Scientist: The target is the HTH tetR-type domain-containing protein from Lactobacillaceae, and the binder is a 63-residue minibinder.
Target sequence: MNSRVIRTKHALRSTLFLLLETTSIEHISVSALCRTAHVTRKTFYTHYDTVVDVFEDFQEDTAMAVQAALERGTMNADRLLTTFDQILMVNFAAFRYLCLQTPEPQLVTDLKNMLFETFSDQLVAGTPTGPQQLILHSTADTVVNSYIYWFRNPDTLTYQDVVATNTTLLNATSSCL
Starting binder sequence: MTEKQSELMKRIIAAMAKRFGVEIDTEGYTPEEEYEQLKEKLPPDDSEVRAALILFKIFMYLF

Computed backbone of the complex, before any changes:
């Protein structure tokens, strides 16, 4: 029961973000969203009134994840990274849409800076030296760019492939600090 | 910004205020005004504060 509802909501959300790549939200009809998501209009109206409601449900789920992270434990670099991974896993289509906008959005830069701060806290005691800062920035950029590559090439590798590869790269980089 | 979006922003701001033991005025204030109160009262060099503000900034891209 809950798993079927979750799959239906996930299908509608993922399809919405796919359609948003080429069409503004005010031009996406319930009929088009349902047809593309392979969900009946009857099932849609069980959960939502409008297409905008699907987008707002995504915003609410994300707010709940951020609130939970703020309420649990120490908010340090490890927790920041874990929280971001949880948000990304639930909302892949949304992050793909947001990150692949033209021109490249400030969000991509902010994600790189987030990872730089996380890696600095995890891998270097105190203030990193100039060379250490260069290594940490390059590593953060590489990790984000690997996700961007995957977003553009989603059929060529899995999420698990991206994570495993980035883990290998991060381990190799940490030995240089 | 819709009324629901405003409520979601205020929820995150309240969670941050609670986490860091900061009191802010909420009645009659917009999310932006509540956030400015919060920022003024948070220590900017605290690593936990910085992490929380980063999460909020990323969250804002969804609006």
């Amino acid at each position: 029961m809950n798993s079927r509802v979750i799959r239906t909501k996930h299908a509608l959300r993922s399809t919405l973000f796919l359609l948003l790549e080429t069409t503004s939200i005010e031009h996406i009809s319930v009929s088009a969203l349902c047809r593309t998501a392979h969900v009946t209009r009857k099932t849609f109206y069980t959960h939502y009134d409008t297409v905008v409601d699907v987008f707002e449900d995504f915003q609410e789920d994300t707010a709940m994840a951020v609130q939970a992270a703020l309420e649990r434990g120490t908010m340090n670099a490890d927790r920041l990274l874990t929280t971001f991974d949880q948000i990304l896993m639930v909302n892949f289509a949304a992050f793909r849409y947001l990150c692949l906008q033209t021109p490249e959005p400030q969000l991509v830069t902010d994600l790189k800076n987030m990872l730089f701060e996380t890696f600095s806290d995890q891998l270097v005691a105190g203030t990193p030296t100039g060379p250490q800062q260069l290594i940490l920035h390059s590593t953060a950029d590489t990790v984000v760019n690997s996700y961007i590559y995957w977003f553009r090439n989603p059929d060529t590798l899995t999420y698990q492939d991206v994570v495993a590869t980035n883990t290998t790269l991060l381990n190799a980089t940490s030995s240089c600090l | 910004m819709t009324e629901k979006q405003s409520e979601l922003m205020k929820r995150i701001i309240a969670a941050m205020a609670k986490r860091f033991g900061v009191e802010i005025d909420t009645e009659g204030y917009t999310p932006e005004e509540e956030y400015e109160q919060l920022k003024e009262k948070l220590p900017p060099d605290d690593s936990e504060v910085r992490a929380a503000l980063i999460l909020f900034k990323i969250f804002m891209y969804l609006f």
Every structure here is a computed model, and every effect on binding is a prediction from such models, not a measurement.
Trial 1 is L62D, near the end of the binder's helix 3. What does this mutation do?

Colleague: It is predicted to be deleterious, so the starting design stays the running best. The binder's Leu62 sits against Phe58 and Thr62 of the target, and its backbone hydrogen-bonds to target Gln59. Asp62 loses all of that and only comes near Tyr97. A likely reason is that a charged side chain is a poor substitute for a greasy one beside Phe58.

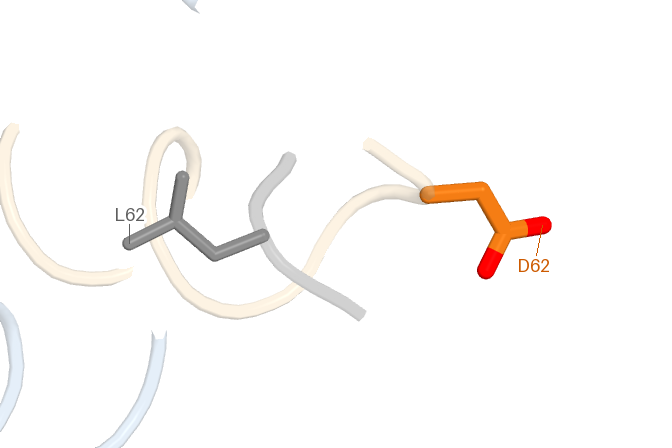
Close-up of L62D, old side chain gray and new one orange, with no target residue (blue in these views) close enough to be drawn. Throughout, dashed lines are the polar contacts of just the one model drawn; the discussion ignores those that don't recur across predictions.

Scientist: Trial 2 is R50E, which reverses a charge on helix 3. How does it fare?

Colleague: The mutation is predicted to be neutral, and the running best is unchanged. Arg50 forms a salt bridge with the target's Glu117; Glu50 has no lasting contact with the target. Two acids should repel each other, yet the prediction hardly moves, which suggests that this salt bridge contributes little here.

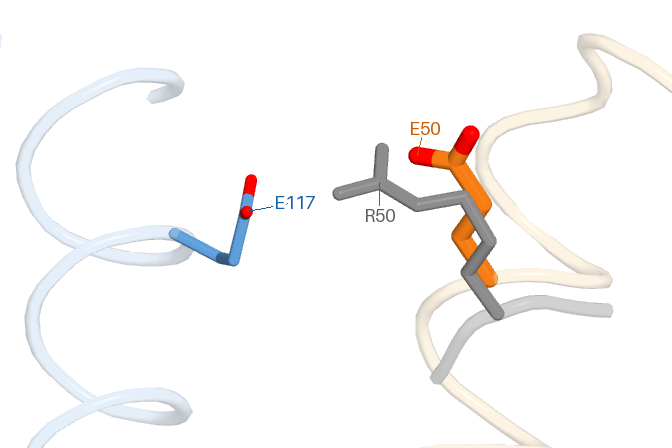
Close-up of R50E with the target's Glu117.

Scientist: Trial 3 is I54T, also on helix 3. Does a smaller, more polar side chain matter there?

Colleague: Hardly: the predicted effect is neutral, and the design is not carried forward. Ile54 lies against Leu80 and Met114 of the target, and Thr54 keeps both contacts. That may be why the loss of greasy surface costs so little.

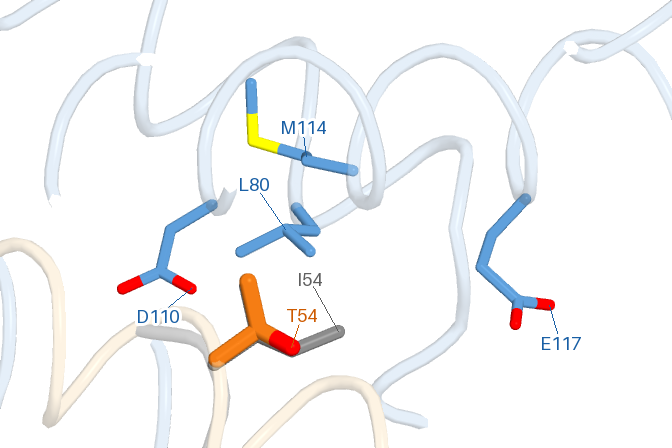
Close-up of I54T with the target's Leu80, Asp110, Met114 and Glu117.

Scientist: Trial 4 is E48L, at the start of helix 3. What happens when this acid becomes greasy?

Colleague: The predicted effect is negative, and the running best stands. Glu48 rests on Thr74 and Met75 in a target loop. Leu48 keeps Met75, gains Asn76 and Leu80, and gives up Thr74. Nearby, the binder's Ala51 loses Met75 and Ile54 loses Leu80. Leucine does find greasy company, so its own contacts don't explain the result; the disturbed neighbours may.

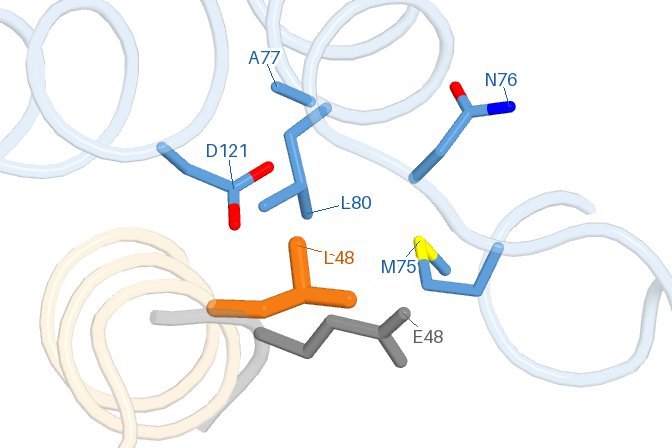
Close-up of E48L with the target's Met75, Asn76, Ala77, Leu80 and Asp121.

Scientist: Trial 5 is F59E, further along helix 3. What becomes of the aromatic ring's contacts?

Colleague: Most of them go, and the mutation is predicted to be deleterious; the running best stays. Phe59 packs against Thr62, Ala63 and Val66 of the target. Glu59 touches only Ala63, though its side chain also hydrogen-bonds to that residue's backbone. One hydrogen bond probably doesn't repay placing a charge where a large greasy ring had been.

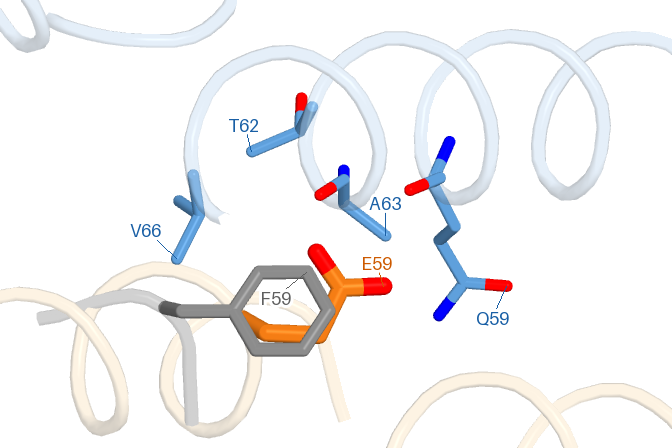
Close-up of F59E with the target's Gln59, Thr62, Ala63 and Val66.

Scientist: Trial 6 is R11K, on helix 1. The positive charge is kept, so is the effect kept too?

Colleague: Yes, it is predicted to be neutral, and the running best doesn't change. Arg11 makes a salt bridge with the target's Glu60 and a hydrogen bond to its Gln67. Lys11 shows neither and only comes close to Gln67. The prediction seems not to depend on those polar contacts, although the retained charge may still help.

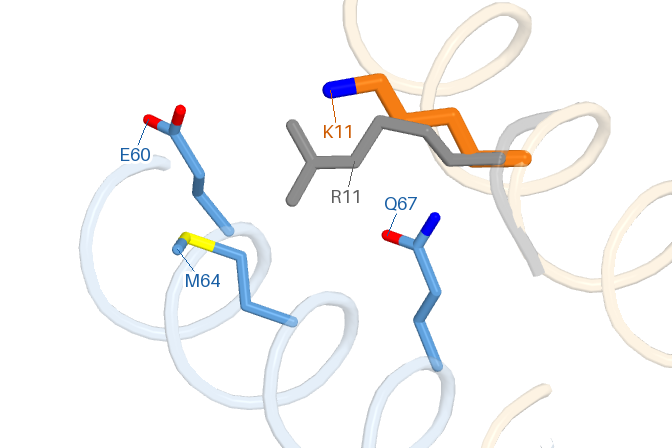
Close-up of R11K with the target's Glu60, Met64 and Gln67.

Scientist: Trial 7 is F63A, at the binder's last residue. What does trimming the ring do?

Colleague: Its predicted effect is neutral, and the running best remains. Phe63 lies on the target's Gln59. Ala63 still touches Gln59, and its backbone now hydrogen-bonds to it. The ring's bulk seems to add little in this model, perhaps because the one target residue it meets is polar.

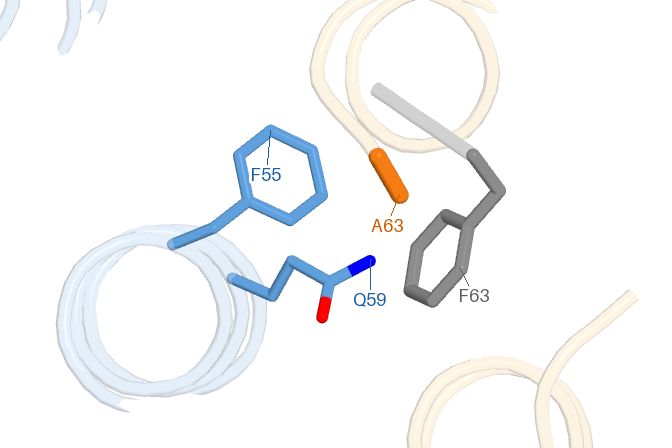
Close-up of F63A with the target's Phe55 and Gln59.

Scientist: Trial 8 returns to position 50 with R50W. Does a large aromatic side chain suit it?

Colleague: No, it is predicted to be deleterious, and Arg50 stays in the running best. Trp50 lies against the target's Glu117 but can't pair with its charge. Losing the salt bridge can't be the whole story, since R50E loses it too and is neutral. The bulk of tryptophan beside an acid is a more likely cause.

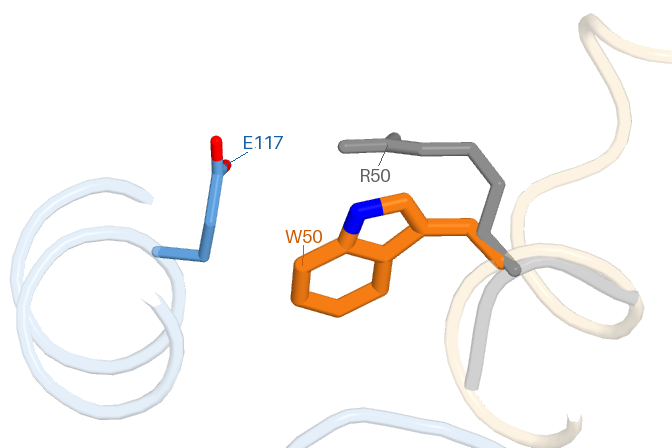
Close-up of R50W with the target's Glu117.

Scientist: Trial 9 is L55F, in the middle of helix 3. Is there room for a bigger greasy side chain?

Colleague: Apparently not without a cost: the predicted effect is negative, and the running best holds. Leu55 touches Val66, Leu80 and Thr83 of the target. Phe55 keeps the last two, adds Met75 and Ile87, and loses Val66. With more contacts but a worse prediction, the ring may simply fit this spot poorly.

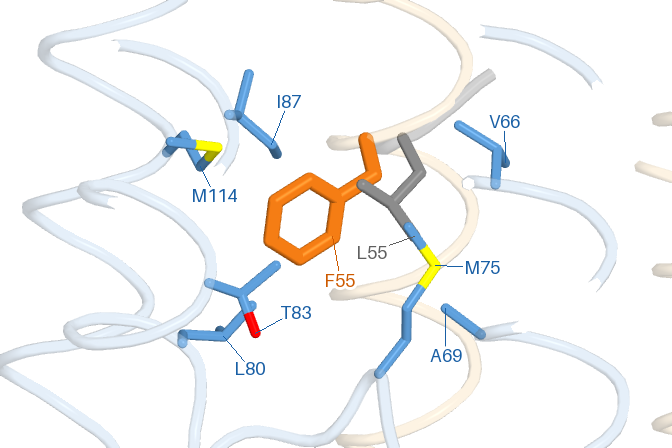
Close-up of L55F with the target's Val66, Ala69, Met75, Leu80, Thr83, Ile87 and Met114.

Scientist: Trial 10 is L55A, the opposite change in size. Does a small side chain do better?

Colleague: It is predicted to be deleterious as well, so Leu55 stays. Ala55 reaches only Leu80 of the target, losing Val66 and Thr83. Alanine probably leaves space unfilled. Taken with L55F, this suggests that leucine's size suits the position.

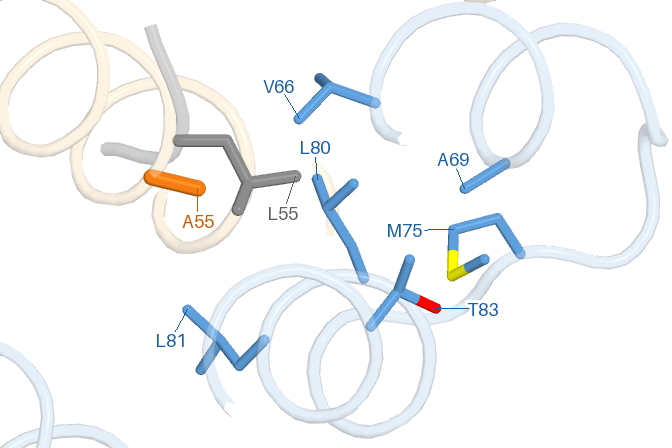
Close-up of L55A with the target's Val66, Ala69, Met75, Leu80, Leu81 and Thr83.

Scientist: Trial 11 is Y61H, near the end of helix 3. What does swapping one aromatic ring for a smaller one do?

Colleague: The mutation is predicted to be beneficial, and Y61H becomes the running best. Tyr61 touches Gln106, Leu107 and Asp110 of the target and hydrogen-bonds to Asp110. His61 keeps every one of these contacts, while the binder's Ile58 gains one with Asp110. The contacts barely differ, so they don't explain the gain. Histidine could suit the acid if it carries a positive charge, but the model doesn't settle that.

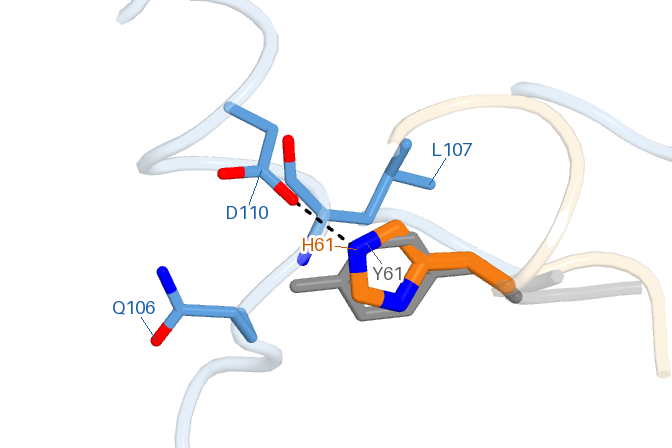
Close-up of Y61H with the target's Gln106, Leu107 and Asp110.

Scientist: Trial 12 tests R50D on that new background. Does the shorter acid behave differently from glutamate?

Colleague: No, it is predicted to be neutral, and the running best is still the design with His61. Asp50 has no lasting contact with the target, so the salt bridge to Glu117 is gone again. As with R50E, the prediction seems indifferent to that loss.

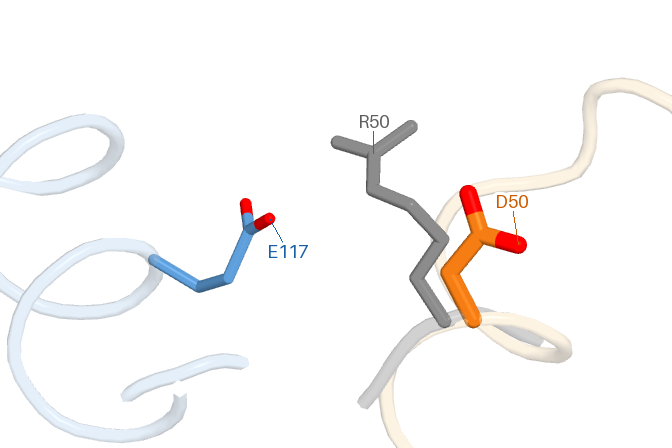
Close-up of R50D with the target's Glu117.

Scientist: Trial 13 is A15V, on helix 1. What does a slightly larger greasy side chain do?

Colleague: It is predicted to be beneficial, and A15V joins Y61H in the running best. Ala15 touches only Leu70 of the target; Val15 keeps it and adds Gln67 and Glu71. The extra bulk probably fills space that alanine leaves open. Elsewhere, the binder's Gln5 and the backbone of Leu62 each lose a hydrogen bond to target Gln59, apparently at no net cost.

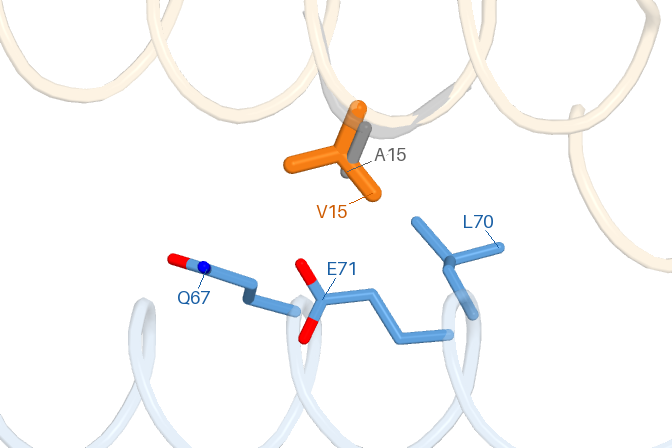
Close-up of A15V with the target's Gln67, Leu70 and Glu71.

Scientist: Trial 14 is L62F, where aspartate was tried before. Does an aromatic ring fare differently?

Colleague: It is predicted to be neutral, so the running best keeps Leu62. There, leucine touches Phe58, Thr62 and Phe95 of the target. Phe62 keeps all three, adds Ile87 and Leu98, and has a backbone hydrogen bond to Gln59. The position seems to accept either greasy side chain, but the added contacts bring no predicted gain.

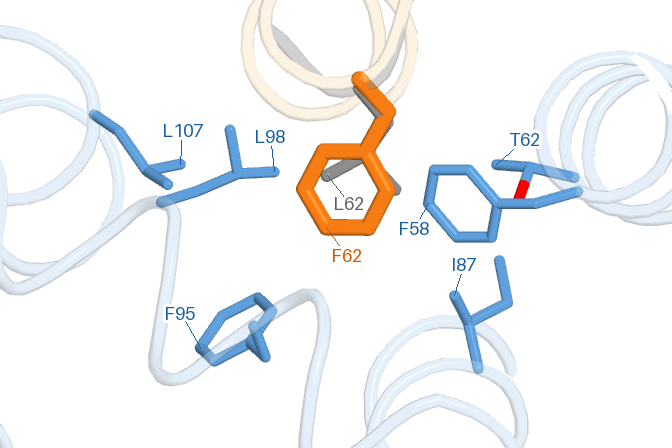
Close-up of L62F with the target's Phe58, Thr62, Ile87, Phe95, Leu98 and Leu107.

Scientist: Trial 15 is I54Q. Does a longer polar side chain change the picture at 54?

Colleague: The predicted effect is neutral, and the running best is unchanged. Ile54 touches Leu80, Met114 and Glu117 of the target. Gln54 drops Leu80, keeps the other two and hydrogen-bonds to Glu117. That bond may offset the lost greasy contact.

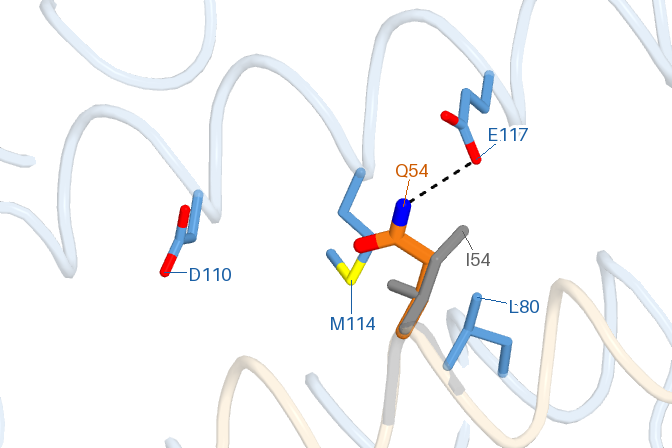
Close-up of I54Q with the target's Leu80, Asp110, Met114 and Glu117.

Scientist: Trial 16 is S47E, at the start of helix 3. Does adding a charge there matter?

Colleague: It is predicted to be neutral, and Ser47 stays. Both serine and glutamate only just come near the target's Met75. With so little contact either way, a small effect is unsurprising.

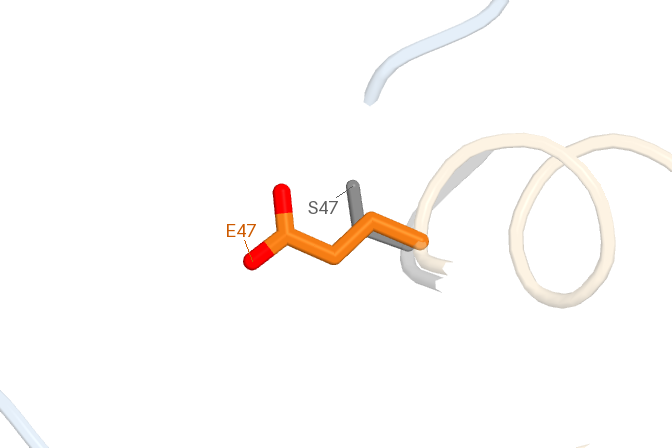
Close-up of S47E, with no target residue close enough to be drawn.

Scientist: Trial 17 is F63L, back at the last residue. What does leucine do there?

Colleague: It is predicted to be beneficial, and F63L joins Y61H and A15V in the running best. Phe63 touches the target's Ala63, and its backbone hydrogen-bonds to Gln59. Leu63 keeps that bond and rests on Gln59 instead. The contacts are too similar to explain the gain; leucine's intermediate size may suit the spot, though F63A was judged on an earlier background.

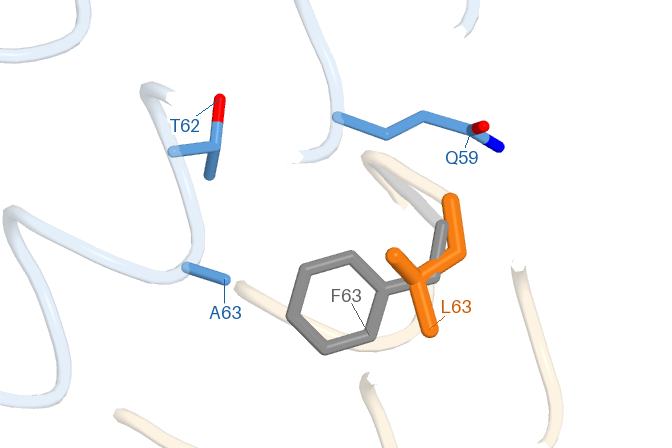
Close-up of F63L with the target's Gln59, Thr62 and Ala63.

Scientist: Trial 18 is I12D, on helix 1. How does an acid fare there?

Colleague: It is predicted to be strongly deleterious, and the running best stays as it was. Ile12 packs against Ala63, Val66 and Gln67 of the target. Asp12 is left with only loose proximity to them and to Leu70. A charge facing Ala63 and Val66 probably pays heavily for leaving water.

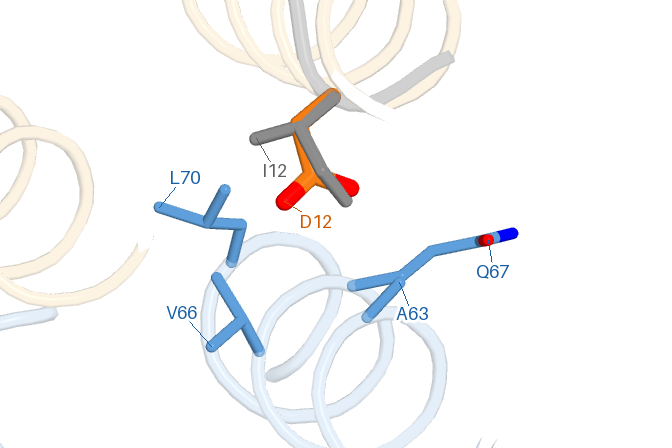
Close-up of I12D with the target's Ala63, Val66, Gln67 and Leu70.

Scientist: Which design is the overall best, and what does this target want from a binder?

Colleague: The best is the start plus Y61H + A15V + F63L, and it is predicted to be far better than the start.
Final binder sequence: MTEKQSELMKRIIAVMAKRFGVEIDTEGYTPEEEYEQLKEKLPPDDSEVRAALILFKIFMHLL

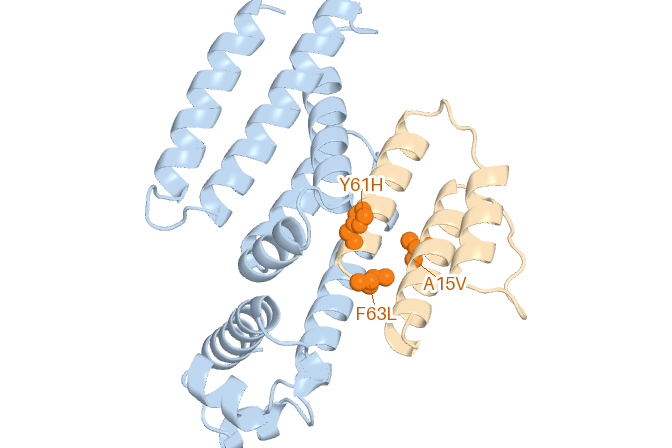
The whole final complex, target pale blue and binder pale orange, with the side chains that differ from the start as orange spheres.

Colleague: The predictions favor a greasy core on the binder. Positions 12, 55, 59 and 62 carry it, facing target residues such as Val66, Ala63, Leu80 and Phe95. Acids are predicted to hurt at 12, 59 and 62, most of all at 12. Position 55 favors leucine over both alanine and phenylalanine, while 62 accepts leucine or phenylalanine. Valine is favored over alanine at 15, beside Leu70.

Around that core, histidine is favored over tyrosine at 61, next to Asp110, and leucine over phenylalanine at 63, near Gln59; the reasons for both remain unclear. Position 54 tolerates threonine and glutamine, 11 tolerates lysine, and 47 tolerates glutamate. Position 50 tolerates either acid but not tryptophan, so its salt bridge to Glu117 looks dispensable. At 48, keep glutamate rather than leucine near Thr74 and Met75. More contacts alone are no guide: L55F gains some and is still predicted to be worse.